Mutating a nanobody against a rhodanese domain-containing protein

The site on this rhodanese domain-containing protein from Actinomycetes poses a mixed chemical problem. Its helix and loops expose nonpolar side chains among charged residues and backbone groups, so a binder has to cover greasy surface while compensating any polar atoms it takes away from water. Here a 121-residue nanobody is mutated one position at a time, and each variant is compared with the working design, the best one so far. All structures and outcomes are computed, and none has been checked by experiment.

Target sequence: MKQFSEVSAEEAISLTQDGTWLLDVREQDEWDRGHAPLARLVPMSKLPEGLEDVPMDQRVLVVCHAGPRSLRVTNALLDAGFEAVNVSGGMLAWTNAGGEIVSDGPDAPRVG

Starting nanobody: QVQLQESGGGLVQPGGSLRLSCAASGFTISGSVLSWVRQAPGEGREWVSTIRGRRGRTYYADSVEGRFTIARDNVKNTLYLLMDSLKSDDTAVYYCARLGLGGGIGEFAYWGQGTQVTVSS

A model of the two together, with the target as the first chain:
Amino acid sequence: MKQFSEVSAEEAISLTQDGTWLLDVREQDEWDRGHAPLARLVPMSKLPEGLEDVPMDQRVLVVCHAGPRSLRVTNALLDAGFEAVNVSGGMLAWTNAGGEIVSDGPDAPRVG
Amino acid sequence: QVQLQESGGGLVQPGGSLRLSCAASGFTISGSVLSWVRQAPGEGREWVSTIRGRRGRTYYADSVEGRFTIARDNVKNTLYLLMDSLKSDDTAVYYCARLGLGGGIGEFAYWGQGTQVTVSS
């Protein structure tokens, strides 16, 4: 049975701090501008590349920019047996809830 | 072009065995994430088993562990599901699926057409 579930950004921040996996399925350029420091980048365009070390026996949160991409990835992961959970509202909601972001460049991190 | 074709379904008695096959084309199965998913009448899809990675690590739903075996043949580019000790609850259409981008229109897994397994006395 396919089980769809979501968590809020506030829940995702707390779960990630407690060690829950967070997959960011945005593209590299979005990630470079600003991403959660504990996230792993797994671009939607390159799936299943990047999943080799992602566990199937524990919950994995999935986040994109605003929600739609990560929901589609979440459903595909559930069909493959992962315990995937969508982060409602994506990285936009993450930052609005006070979640930490970092960048890989000299500019201040931002979602966008 | 990615294609998956299931076969090997049929009618069996409880306690019987079947081997399902999934012939793959358009990609190499050895590096893929491949799954069996089943759907009983009036029910949602239920994940059954996954094999992934070059090492071929395998995973099973609790409901089938110990009875079903997922395997692949990299030379024939074919995925298998060996089903033993079948129960009436295993009656479903069985699909093989490949995790991945489905050509940019929003589908992230490729699916076969399915093969019917019916377990009844």

Numbering runs sequentially along each chain rather than following an antibody scheme. At the start, the binder's CDR3 residues L99 and F108 lie against the target helix around A76, while its CDR2 residues T50, R52 and Y59 gather around target M56. The framework also takes part, with binder R45, W47 and W111 meeting the target from D79 to G81.

The R52F variant is predicted to engage the target far less strongly than the starting design. The arginine hydrogen-bonds to the backbone of target L51 and V54 and rests against M56 and F82. Phenylalanine touches target L51, E52 and M56, but its ring cannot donate those bonds. The pose shifts, and new polar links from binder R54 and R55 to target E52 apparently do not compensate.

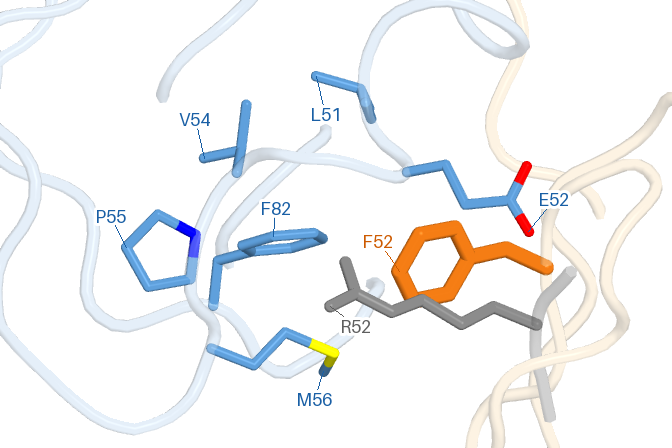
R52F near target L51, V54, M56 and F82, with the old side chain in gray, the new one in orange and target residues in blue. Only one of the repeated predictions is pictured each time, with dashes for its possible hydrogen bonds; the discussion ignores those that don't recur across predictions.

In CDR1, S35R sharply reduces predicted binding. The serine only grazes target D79 and A80, and with arginine the binder can no longer be placed reliably. A nearby aspartate might seem to invite a positive charge, but there may be too little room for so long a side chain.

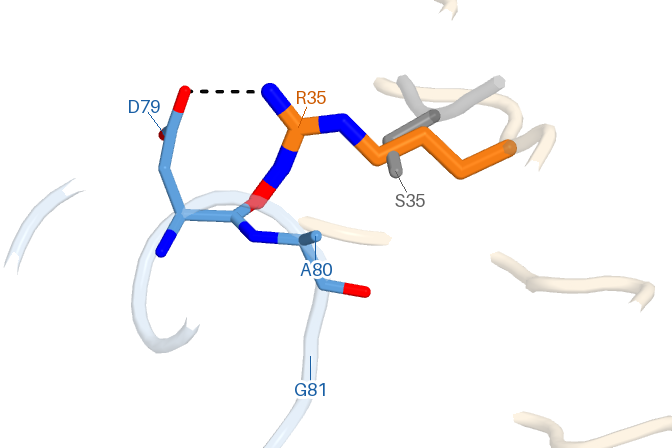
S35R beside target D79, A80 and G81.

With the working design as the baseline, Y59R lowers computed affinity. Like the tyrosine, arginine lies against target M56, and it adds a hydrogen bond to that residue's backbone and a contact with D57. Elsewhere, however, target D79 loses its salt bridge to binder R45 and its contact with W111, which may outweigh the local gain.

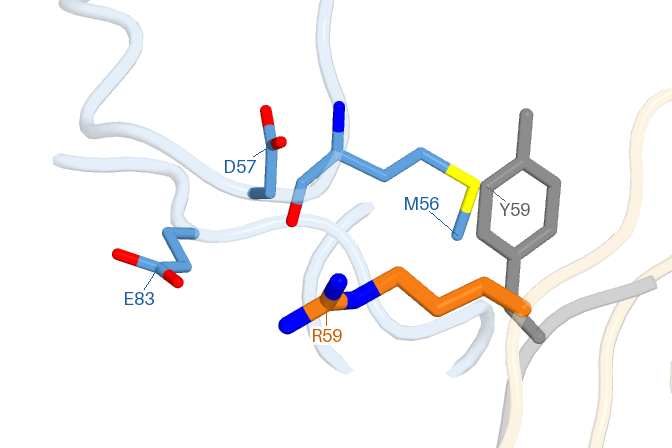
Y59R with target M56, D57 and E83.

The G106W variant is expected to bind much more weakly than the working design. This CDR3 glycine just brushes target R72, and the tryptophan version has no dependable modelled placement. The bulky ring may crowd the interface, or the loop may need the backbone freedom of glycine.

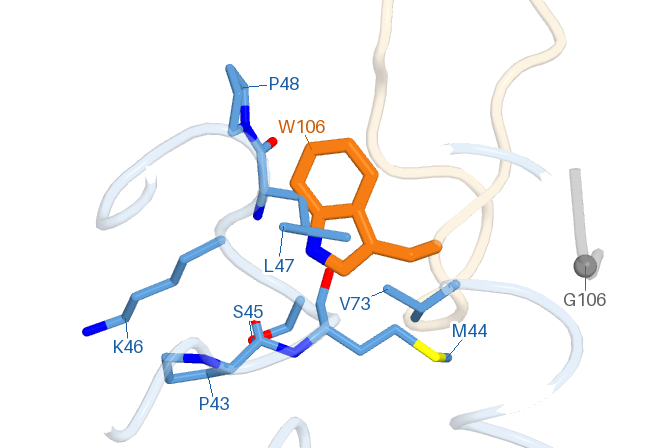
G106W laid onto the earlier design's pose, near target M44, S45, L47 and V73.

Further along CDR3, F108L greatly boosts predicted binding and enters the working design. Both side chains contact target M44, R72, V73 and A76, so the contacts alone do not explain the gain. Leucine keeps the nonpolar character, and its smaller, branched shape may fit between the helix and the methionine better than a flat ring does.

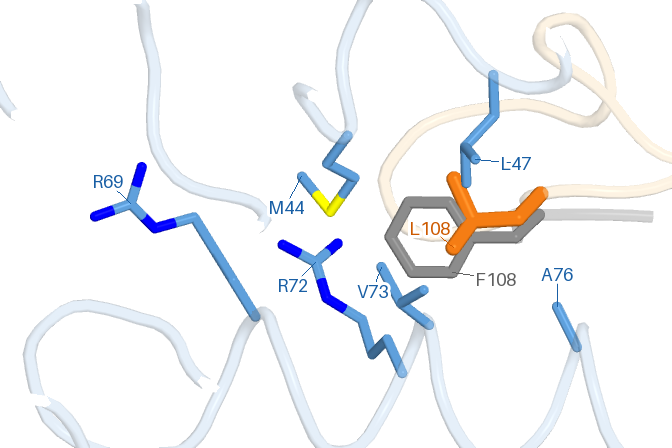
F108L among target M44, R72, V73 and A76.

Against this new baseline, R52F lowers modelled affinity by a wide margin. The hydrogen bonds to the backbone of target L51 and V54 disappear, as does the contact with F82, leaving the ring against E52 and M56. Binder L99 also lets go of target P48.

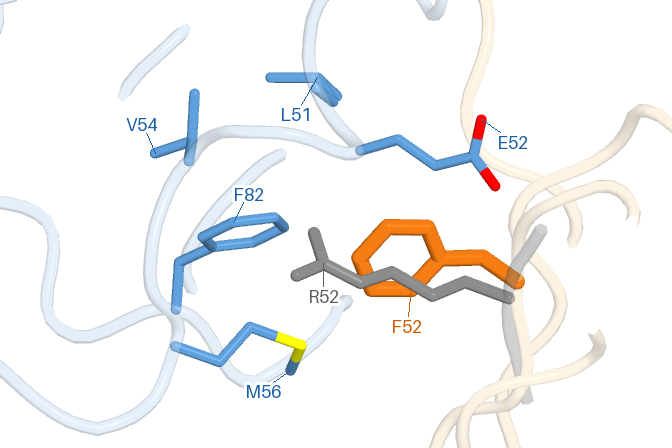
R52F with target L51, E52, V54, M56 and F82.

The L101Y variant is predicted to engage the target more strongly than the working design, and the mutation is kept alongside F108L. Leucine at this CDR3 position touches target S45, whereas tyrosine covers both M44 and S45. A hydrogen bond also forms between its backbone and that of target L47, suggesting that the broader side chain helps settle the loop where the main chains can pair.

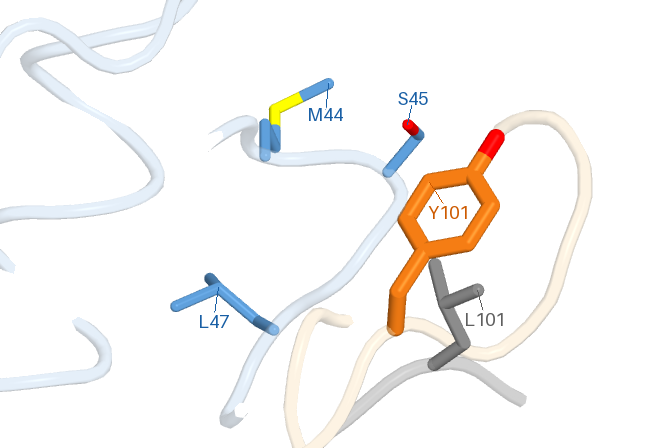
L101Y next to target M44, S45 and L47.

In the binder carrying both mutations, R52F severely reduces computed binding. The ring preserves the contacts with target M56 and F82 and reaches E52, while binder W47 picks up target M56. Yet the hydrogen bonds to target L51 and V54 are gone, which points to them as the part that nonpolar contact cannot replace.

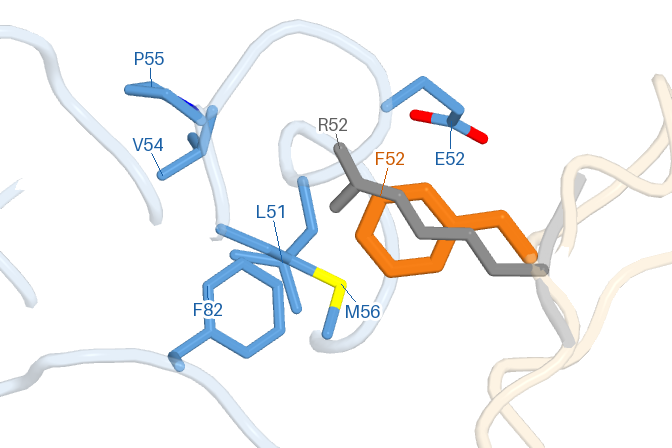
R52F alongside target L51, E52, V54, P55, M56 and F82.

A109I keeps predicted affinity near baseline and is not retained. The alanine has no lasting contact with the target, while isoleucine reaches target A76 and D79. Binder L99 meanwhile loses target P48, so one contact may simply be traded for another.

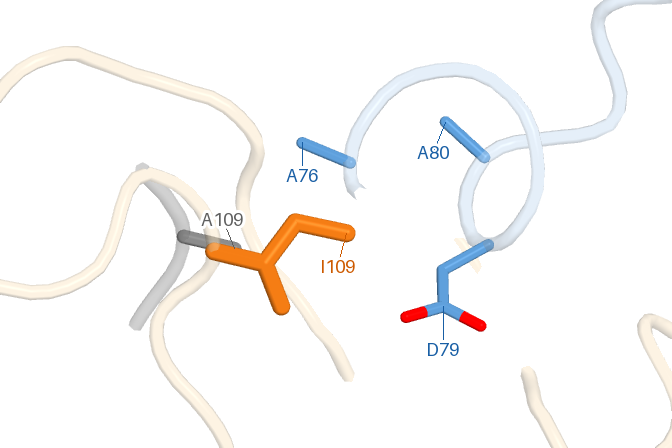
A109I facing target A76, D79 and A80.

The G100I variant is modelled as binding far less strongly than the working design. Glycine only skims target L47 and P48, whereas isoleucine meets a nonpolar patch formed by L47, L51, A76, L77, A80 and F82. That looks like a good chemical match, but binder L99 loses target A76, and binder Y101 loses target M44 and S45. The added bulk seems to displace its CDR3 neighbours.

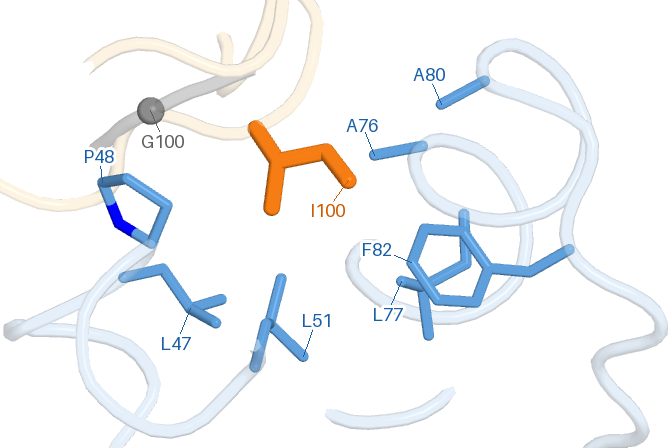
G100I among target L47, L51, A76, L77, A80 and F82.

I105T does not appreciably alter predicted binding, so the working design stays. The isoleucine makes only glancing contact with target R72, and the smaller, more polar threonine has no steady partner. There is probably little to lose at this CDR3 position.

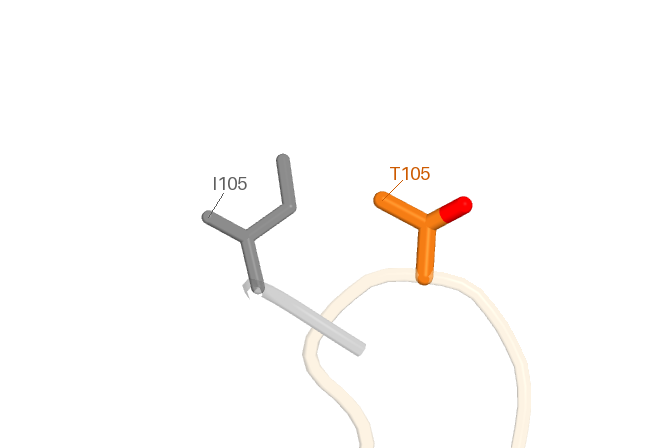
I105T, with the old binder laid onto the new pose.

Relative to the working design, L108N lowers expected affinity steeply. Leucine nestles against target M44, R72, V73 and A76, and asparagine holds none of these contacts. The two are similar in size, so the likely cause is polarity: an amide gains little by giving up water for a largely nonpolar surface.

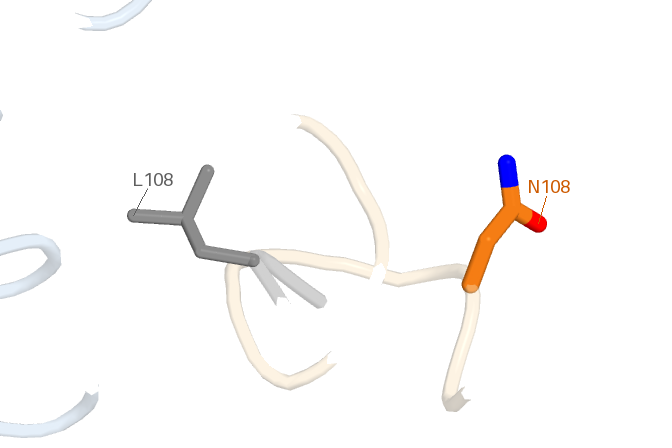
L108N, with the earlier binder superimposed on the new pose.

The R52N variant is predicted to hold the target less strongly than the working design. Asparagine keeps the hydrogen bond to the backbone of target L51 but loses V54, M56 and F82, while binder R54 and R55 gain backbone hydrogen bonds to target E52. The penalty is milder than with phenylalanine, consistent with a short donor doing part of the arginine's job.

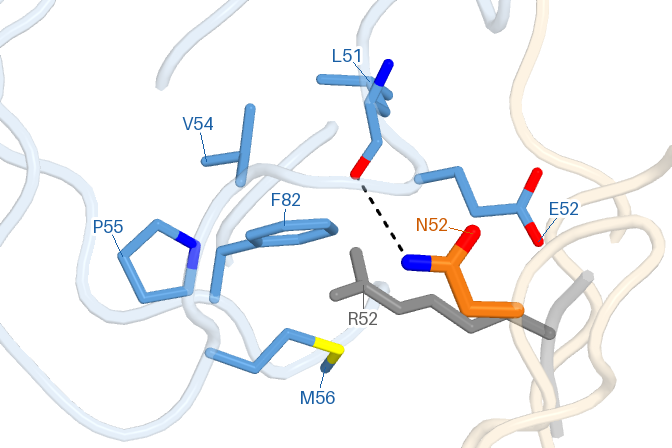
R52N near target L51, E52, V54, M56 and F82.

Back in CDR3, G100Y reduces modelled binding. Despite its size, tyrosine merely grazes target L47 and P48, as glycine does. Binder W47 gains target M56, but binder L99 loses target P48. As with isoleucine, a side chain here appears to disturb the adjoining loop residues.

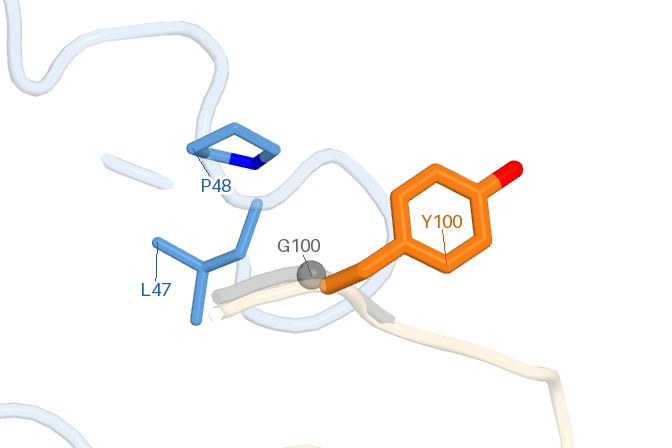
G100Y beside target L47 and P48.

I105L leaves computed affinity at about the baseline and is set aside. Moving the branch point of the side chain gives up the faint contact with target R72 and establishes no lasting replacement.

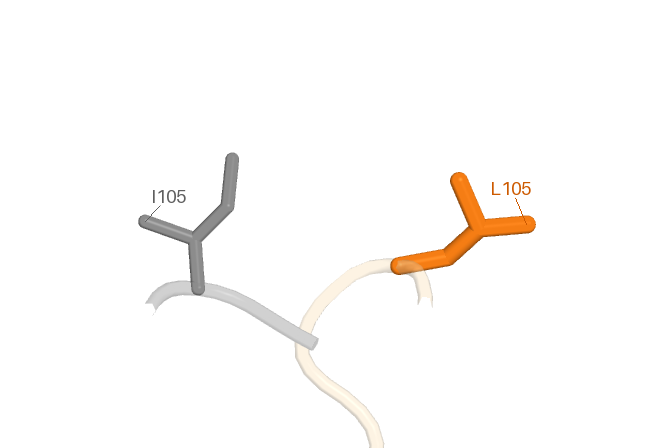
I105L, with the old binder overlaid on the new pose.

The I105Y variant is expected to engage the target about as strongly as the working design, which remains unchanged. Where isoleucine brushes target R72, tyrosine finds no stable contact, suggesting that this position faces mostly solvent.

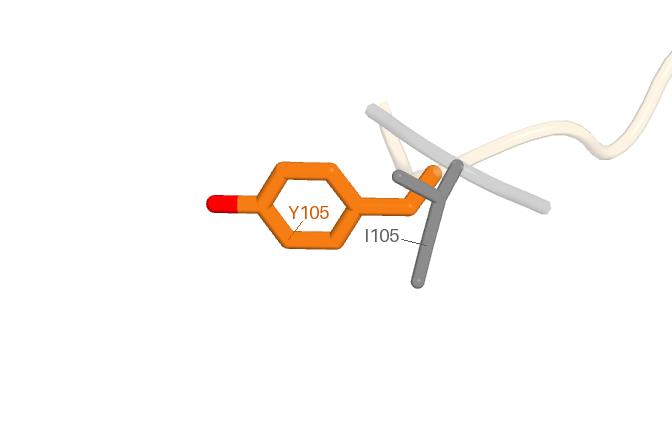
A close view of I105Y in the binder.

The best design overall carries F108L and L101Y. It is predicted to bind far better than the starting nanobody, and its interface, which also includes a backbone hydrogen bond from binder G106 to target R72, is modelled with confidence.

Final sequence: QVQLQESGGGLVQPGGSLRLSCAASGFTISGSVLSWVRQAPGEGREWVSTIRGRRGRTYYADSVEGRFTIARDNVKNTLYLLMDSLKSDDTAVYYCARLGYGGGIGELAYWGQGTQVTVSS

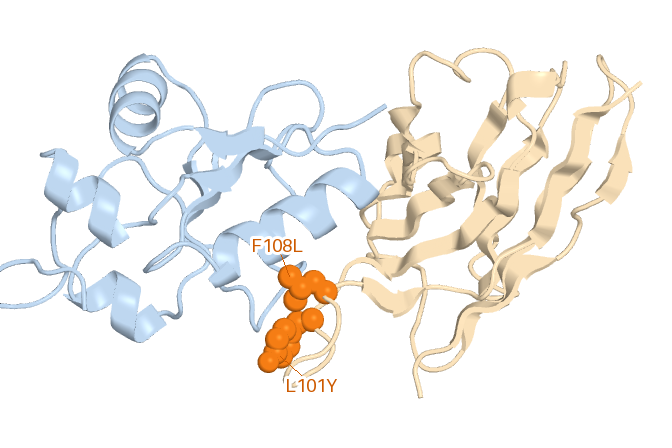
The whole final complex, with the target in pale blue, the binder in pale orange and the side chains that differ from the start as orange spheres.

For this target, the predictions favor a compact aliphatic side chain at binder position 108, where leucine suits the surface of target M44, R72, V73 and A76 much better than phenylalanine or asparagine does. At 101 they favor tyrosine, covering target M44 and S45 while its backbone pairs with L47. At 52 they favor arginine, a long donor that reaches the backbone of both target L51 and V54. The supporting contacts also appear worth preserving: binder Y59 on target M56, binder L99 on target P48 and A76, and binder R45 and W111 at target D79.

The substitutions tried at binder positions 105 and 109 make little predicted difference. The changes to avoid are bulk in place of the binder's small S35, G100 and G106, loss of hydrogen bonding at 52, a polar amide at 108, and new contacts that come at the expense of established ones.